Researcher: The target is a DUF4377 domain-containing protein from Algoriphagus. Its site is a patch of strands and neighbouring loops, which a 66-residue minibinder faces with its second and third helices.

Target sequence: MKSLFILFIALLFFTSCADDPEPDGVLIRVENNSEVDFKDVIVNSGSGDVAFGTIRDGKKSNYMAFESAYRYGFVSLLADEKELRIQPRDYVGETPLEIGFYTYKLGVITSNTGSPNLTLELVIDN

Starting binder: SLMPPEEMERLFAIALQRLRDAGGSDEALARLERLFRKMMEAYQNDPEKRAKFDRWFRKFIRRTLQ

This is the structural model for those sequences.
């Protein structure tokens, strides 16, 4: 299993025919645009897990440096003791974010069955 | 008009301390320093990249120190 995982990562690395991304000045913060606290916030935008910790309702985290990132990403967190996540399928056809400052603005919406779901909006920060 | 590298180093050190004093985690600060070092190393010898880095750095300083 680990060998196949390592080979898969190496294969993805080799199948990226674009220039290797330069070390980008991509800084991302997370905004909690909900009425509940977020705990154990983790974001992975294609270059590994980045821990944001606790983000209280209505607050923004500090910026975290990313090796590279996309307009969206994997998000995992606890909200009212429930694990919520956004799981992208892949980034095929997506262009990495350029050097800059960004906010992953997270919201919580309630489905018709009452289940909470995460939303993500990218904000390009001035 | 481009900020000299030694001025970038001085301001970056001040910015890191400000972020530490504001409760920045060791991981966040280490990531930021690694990024800064990589960009300092990678972005000095290409005029277009150097200009992008200068704009990024000025924005970083503005957001952190102002």

Modeller: Every structure and outcome here is computed, not measured.

Researcher: Does R31V favour binding or disfavour it?

Modeller: It strongly disfavours predicted binding. Binder Arg31, in helix 2, hydrogen-bonds to the backbone of target Asp49 and rests against Val50. Valine lacks that reach and polar tip, and the candidate has no reliable placement.

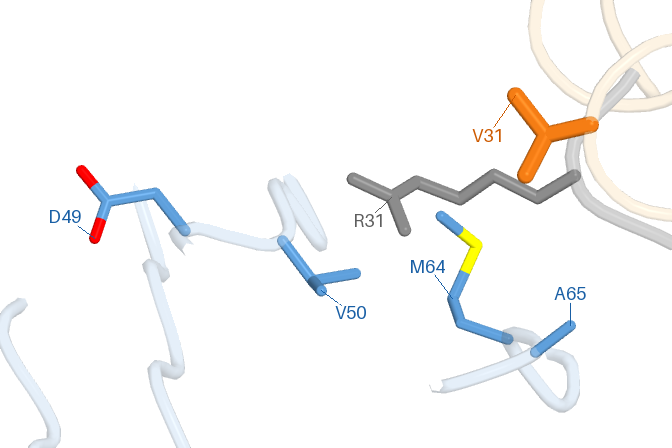
R31V overlaid on the earlier pose, with the old side chain gray, the new one orange, and target Asp49, Val50, Met64 and Ala65 blue. In every panel, a dashed line is a polar contact in that particular model; the discussion ignores those that don't recur across predictions.

Researcher: Would F60V likely compromise the binder's hold?

Modeller: Yes, severely, in the prediction. Binder Phe60, in helix 3, lies against target Phe101, whereas valine yields no convincing pose. Valine branches at its beta carbon, next to the backbone, which may suit this helical position poorly.

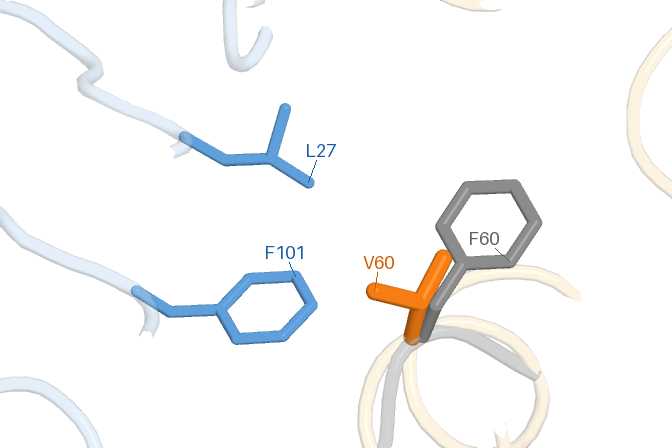
F60V overlaid on the earlier pose, with target Leu27 and Phe101.

Researcher: Up, down or flat: how does A42W affect binding?

Modeller: Down, as modelled. Binder Ala42, in helix 2, touches target Pro23. Tryptophan also reaches target Asp20, but binder Arg31 loses target Val50. A bulky ring may be a poor match for this acidic loop.

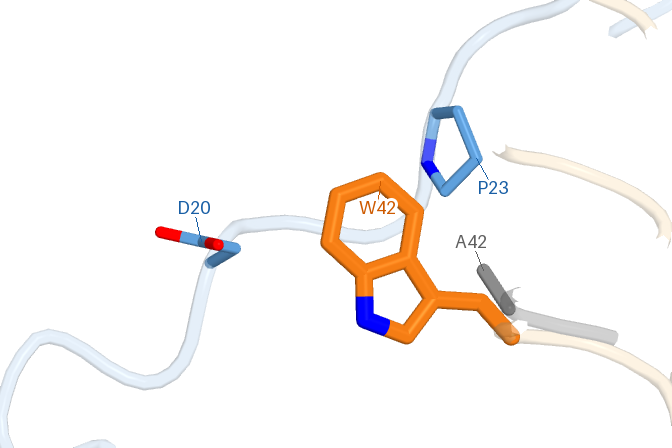
A42W with target Asp20 and Pro23.

Researcher: Does A42R make the association less stable?

Modeller: No, it is predicted to become more stable, so this candidate becomes the template, the design that further replacements build on. The contacts don't explain it: arginine has no steady partner, and binder Arg31 again loses target Val50. General attraction to the acidic loop may help.

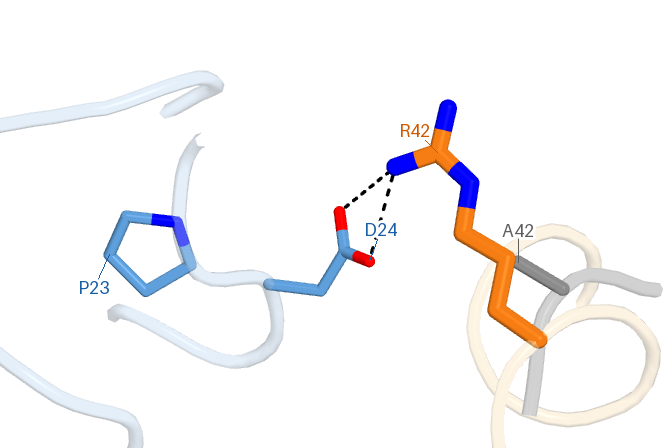
A42R with target Pro23 and Asp24.

Researcher: Does F60L undermine what the template does well?

Modeller: No, it is predicted to build on it, and the template takes it up. Binder Phe60 only grazes target Leu27 and Phe101 in the A42R design, while leucine settles against Phe101, perhaps fitting more easily than a rigid ring.

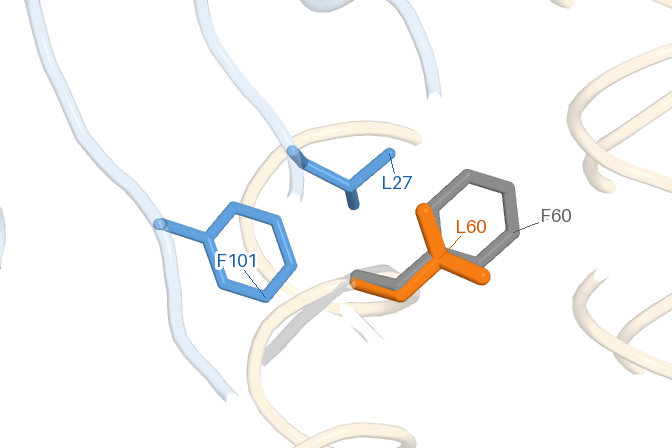
F60L with target Leu27 and Phe101.

Researcher: True or false: the A28L candidate binds less tightly than the template.

Modeller: True, far less tightly by prediction. Binder Ala28, in helix 2, sits against target Met64. With leucine no dependable pose emerges, suggesting too little room for a larger side chain.

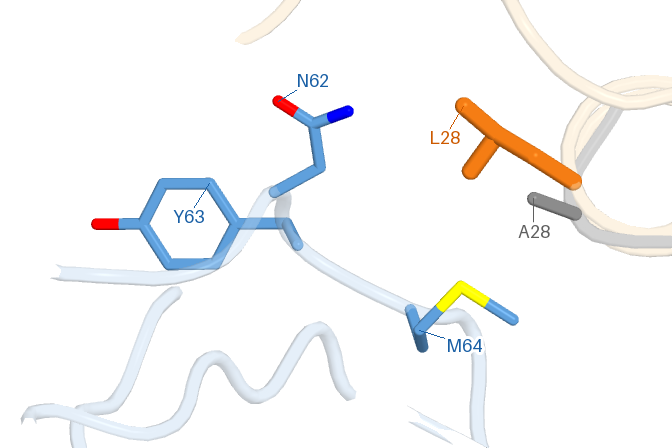
A28L with target Asn62, Tyr63 and Met64.

Researcher: Is F53Y favourable or unfavourable for binding?

Modeller: Very unfavourable, as computed. Binder Phe53, in helix 3, skims target Ile99. Tyrosine makes fuller contact, but binder Arg42 loses the contact it has with target Glu22 in the template. The hydroxyl may be hard to accommodate, though the contacts hardly explain so large a drop.

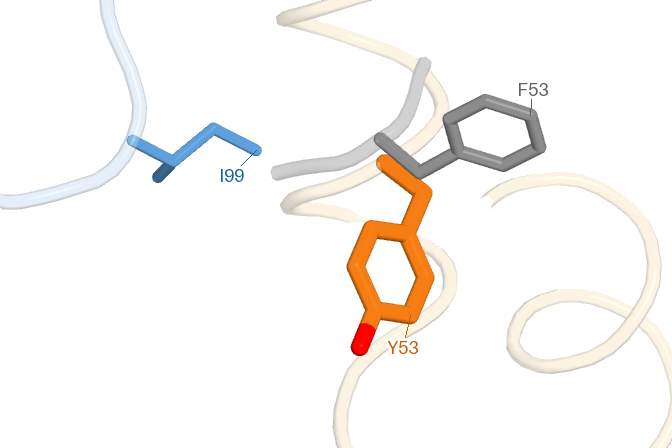
F53Y with target Ile99.

Researcher: Is R63Q likely to loosen the hold?

Modeller: Unlikely; the predicted hold stays about the same, and the template keeps Arg63. This helix 3 residue touches target Tyr63 and Phe101 and hydrogen-bonds to Tyr63 and the Asn126 backbone, but sits near the target's positive Arg29. Glutamine keeps only the Tyr63 packing. Less repulsion may compensate, along with new contacts from binder Leu32 to target Ala65 and binder Lys59 to the target's Asp125 backbone.

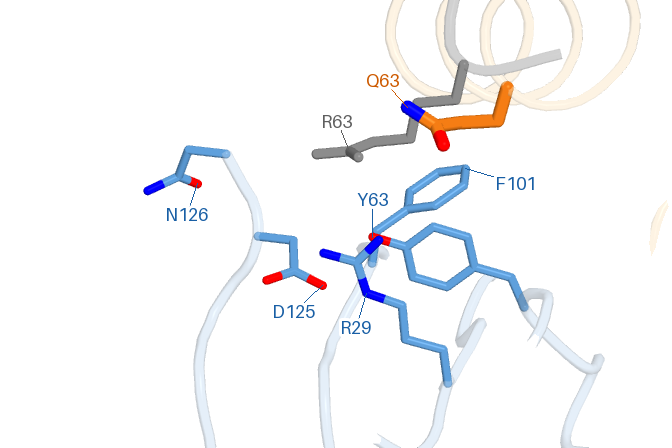
R63Q with target Arg29, Tyr63, Phe101, Asp125 and Asn126.

Researcher: Does binding go up, go down or stay flat with L60I?

Modeller: Predicted binding goes sharply down. Isoleucine keeps target Phe101 and adds Leu27, yet binder Arg31, Lys52 and Lys59 lose contacts with target Ala65, Ile99 and Asn126 respectively. Beta branching may disturb how the helix sits.

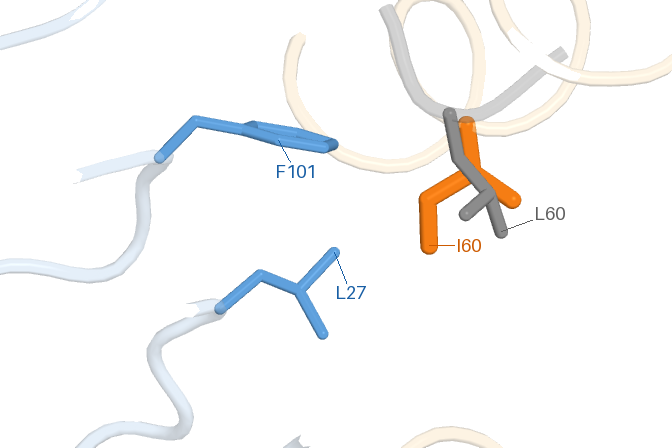
L60I with target Leu27 and Phe101.

Researcher: Does L60A destabilise the association?

Modeller: No, modelled stability is about the same, and the template retains leucine. Alanine still meets target Phe101, in a shifted pose. Binder Tyr43, Lys52 and Trp56 gain contacts along target Glu98 to Gly100, while helix 2 loses some with target Gly25, Met64 and Ala65. Bulk at this position seems dispensable.

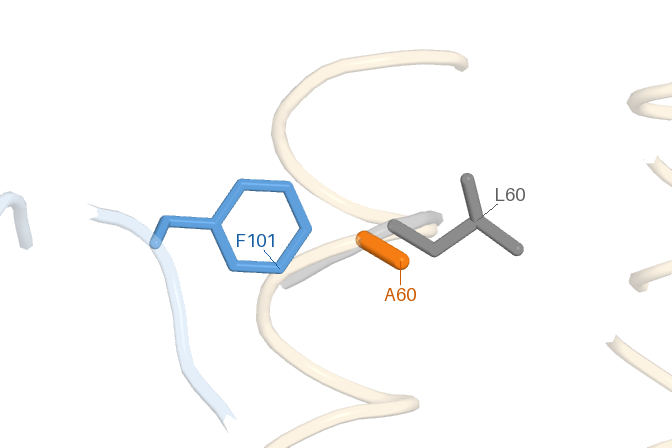
L60A with target Phe101, the old binder overlaid on the new pose.

Researcher: Does L35M undercut the template's strengths?

Modeller: No, it adds to them in the prediction and is carried forward. Binder Leu35, in helix 2, touches target Asp24, Gly25, Leu27 and Ala65. Methionine trades Asp24 for Val26, its flexible chain perhaps following the strand better. Binder Met39 and Tyr43 gain contacts with target Asp24, although binder Lys38 and Arg42 lose target Glu67 and Glu22 respectively.

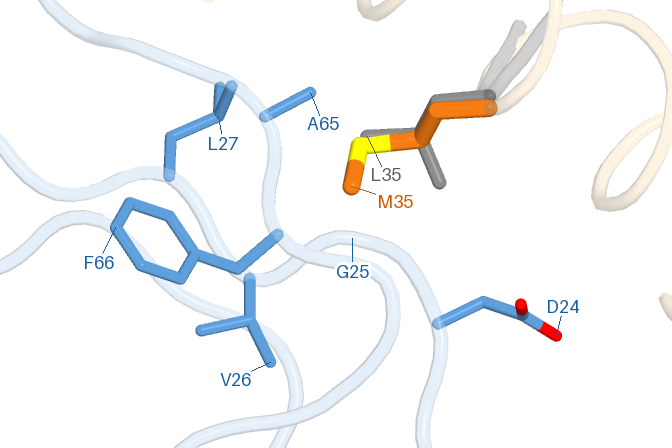
L35M with target Asp24, Gly25, Val26, Leu27 and Ala65.

Researcher: True or false: W56L weakens binding relative to the template.

Modeller: True, and the expected loss is large. Binder Trp56, in helix 3, covers target Gly25, Leu27, Ile99 and Phe101 and hydrogen-bonds to the Gly25 backbone. Leucine reaches only Ile99 to Phe101 and cannot make that bond. Binder Lys38 and Tyr43 also lose their bonds to target Asp24.

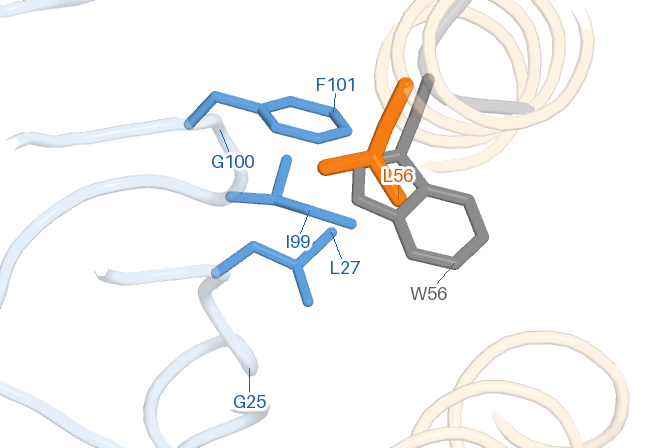
W56L with target Gly25, Leu27, Ile99, Gly100 and Phe101.

Researcher: Does L60V help binding or hinder it?

Modeller: It greatly hinders predicted binding. Valine touches target Phe101 as leucine does, but binder Tyr43 loses its hydrogen bond to the target's Asp24 backbone. Since the smaller alanine is tolerated, beta branching is a likelier cause than size.

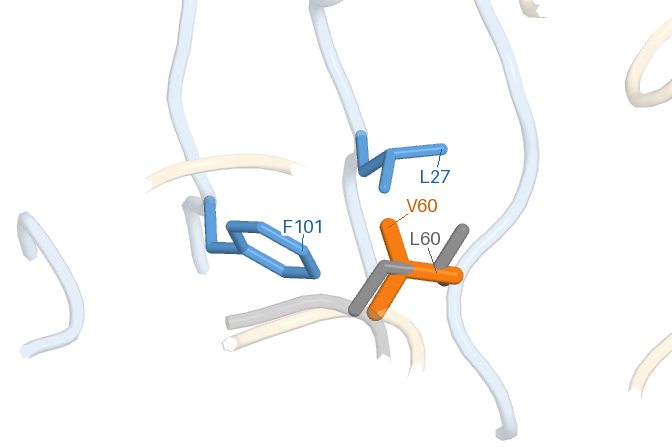
L60V with target Leu27 and Phe101.

Researcher: Would K38R compromise the hold on the target?

Modeller: Probably not; the computed hold is much the same, and lysine stays. At this helix 2 position either residue forms a salt bridge with target Asp24, and arginine's extra packing brings no evident benefit.

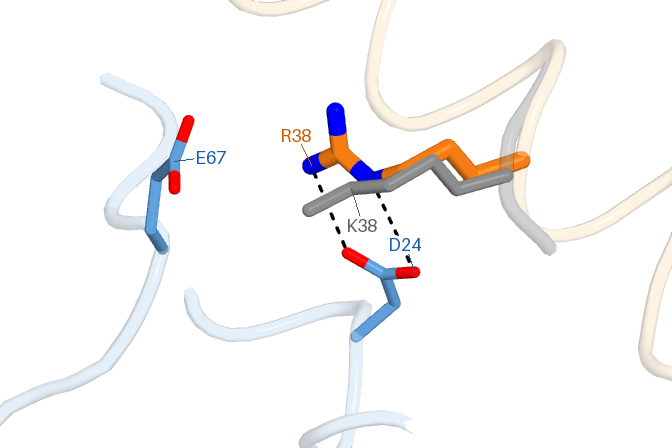
K38R with target Asp24 and Glu67.

Researcher: Up, down or flat for M39Y?

Modeller: Far down, by prediction. Binder Met39, in helix 2, nestles against target Asp24, Gly25 and Ile99. Tyrosine hydrogen-bonds to the Gly25 backbone, but the pose shifts. Binder Arg42 gains a salt bridge with target Glu22, while binder Lys38 and Tyr43 lose their bonds to target Asp24. The stiff ring may not fit the original arrangement.

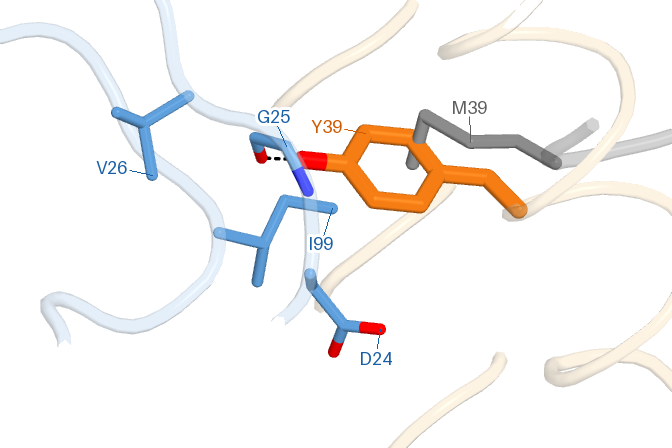
M39Y with target Asp24, Gly25, Val26 and Ile99.

Researcher: Does K59H make the complex less stable?

Modeller: No, predicted stability is similar, and the template is unchanged. Both side chains lie against target Phe101 and Asn126 from helix 3, so a full positive charge seems unnecessary. Binder Arg63 loses its hydrogen bond to target Tyr63 at no apparent cost.

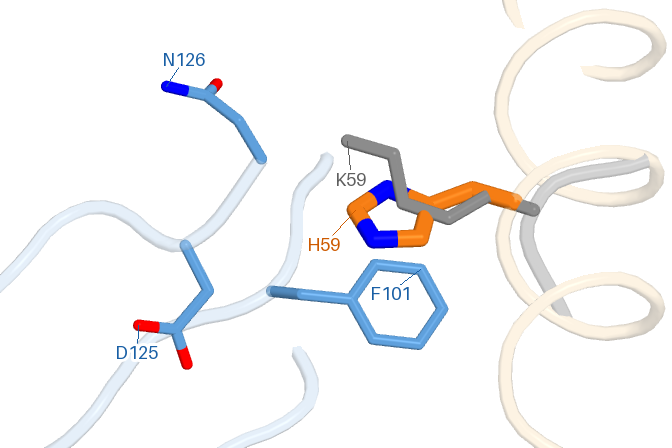
K59H with target Phe101, Asp125 and Asn126.

Researcher: Does M39R undermine what the template achieves?

Modeller: Yes, badly, as modelled. Where methionine contacts target Asp24, Gly25 and Ile99, arginine leaves the binder without a trustworthy pose. Despite the acidic residues nearby, this spot probably calls for nonpolar packing.

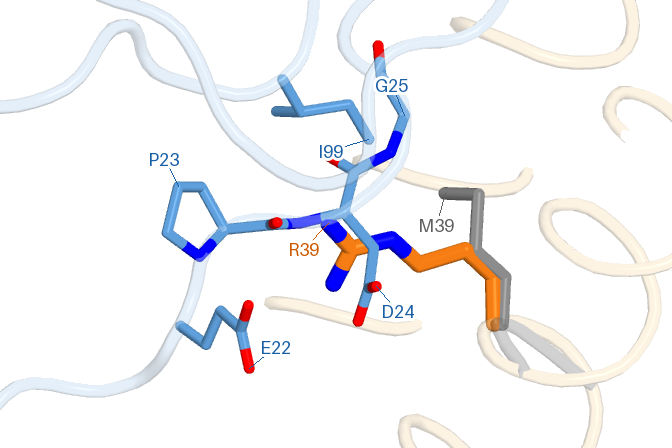
M39R overlaid on the earlier pose, with target Glu22, Pro23, Asp24, Gly25 and Ile99.

Researcher: True or false: the R31E candidate binds less tightly than the template.

Modeller: True, by a wide predicted margin. Binder Arg31 now leans on target Val50 and hydrogen-bonds to the Ala65 backbone. Glutamate cannot donate that bond and only brushes Ala65, and target Asp49 may repel it. Binder Tyr43 also loses its bond to target Asp24.

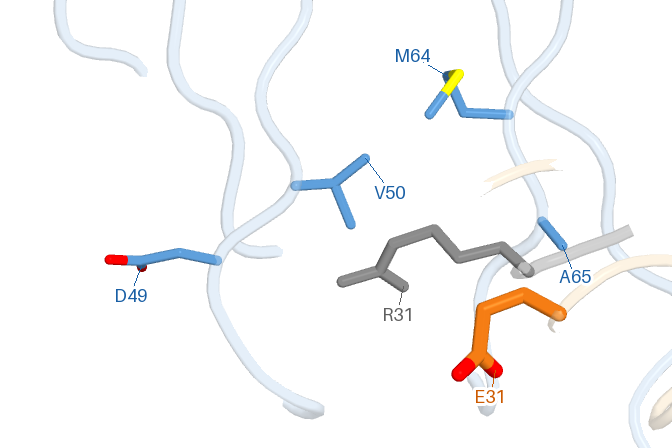
R31E with target Asp49, Val50, Met64 and Ala65.

Researcher: Which candidate is best overall?

Modeller: L35M/A42R/F60L, which is predicted to bind far better than the start, with a confidently modelled interface.

Its sequence: SLMPPEEMERLFAIALQRLRDAGGSDEALARLERMFRKMMERYQNDPEKRAKFDRWFRKLIRRTLQ

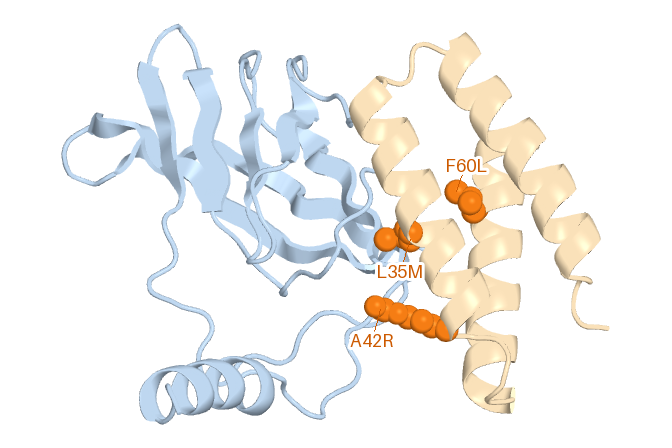
The final complex, with the target pale blue, the binder pale orange and the L35M/A42R/F60L side chains as orange spheres.

Researcher: What does this target want from a binder?

Modeller: The predictions favour a largely nonpolar centre over target Gly25, Leu27, Ile99 and Phe101. On the binder, that means flexible methionines at 35 and 39, tryptophan at 56 for its breadth and hydrogen bond, and leucine at 60. Around it they favour a small Ala28, Arg31 and Tyr43 bonding to the target's backbone, and positive side chains at 38 and 42, both paired with target Asp24 in the best design. Binder positions 59 and 63 appear more forgiving.

They disfavour beta branching at binder position 60, leucine at 28 or 56, tryptophan at 42, tyrosine at 39 or 53, arginine at 39, and valine or glutamate at 31.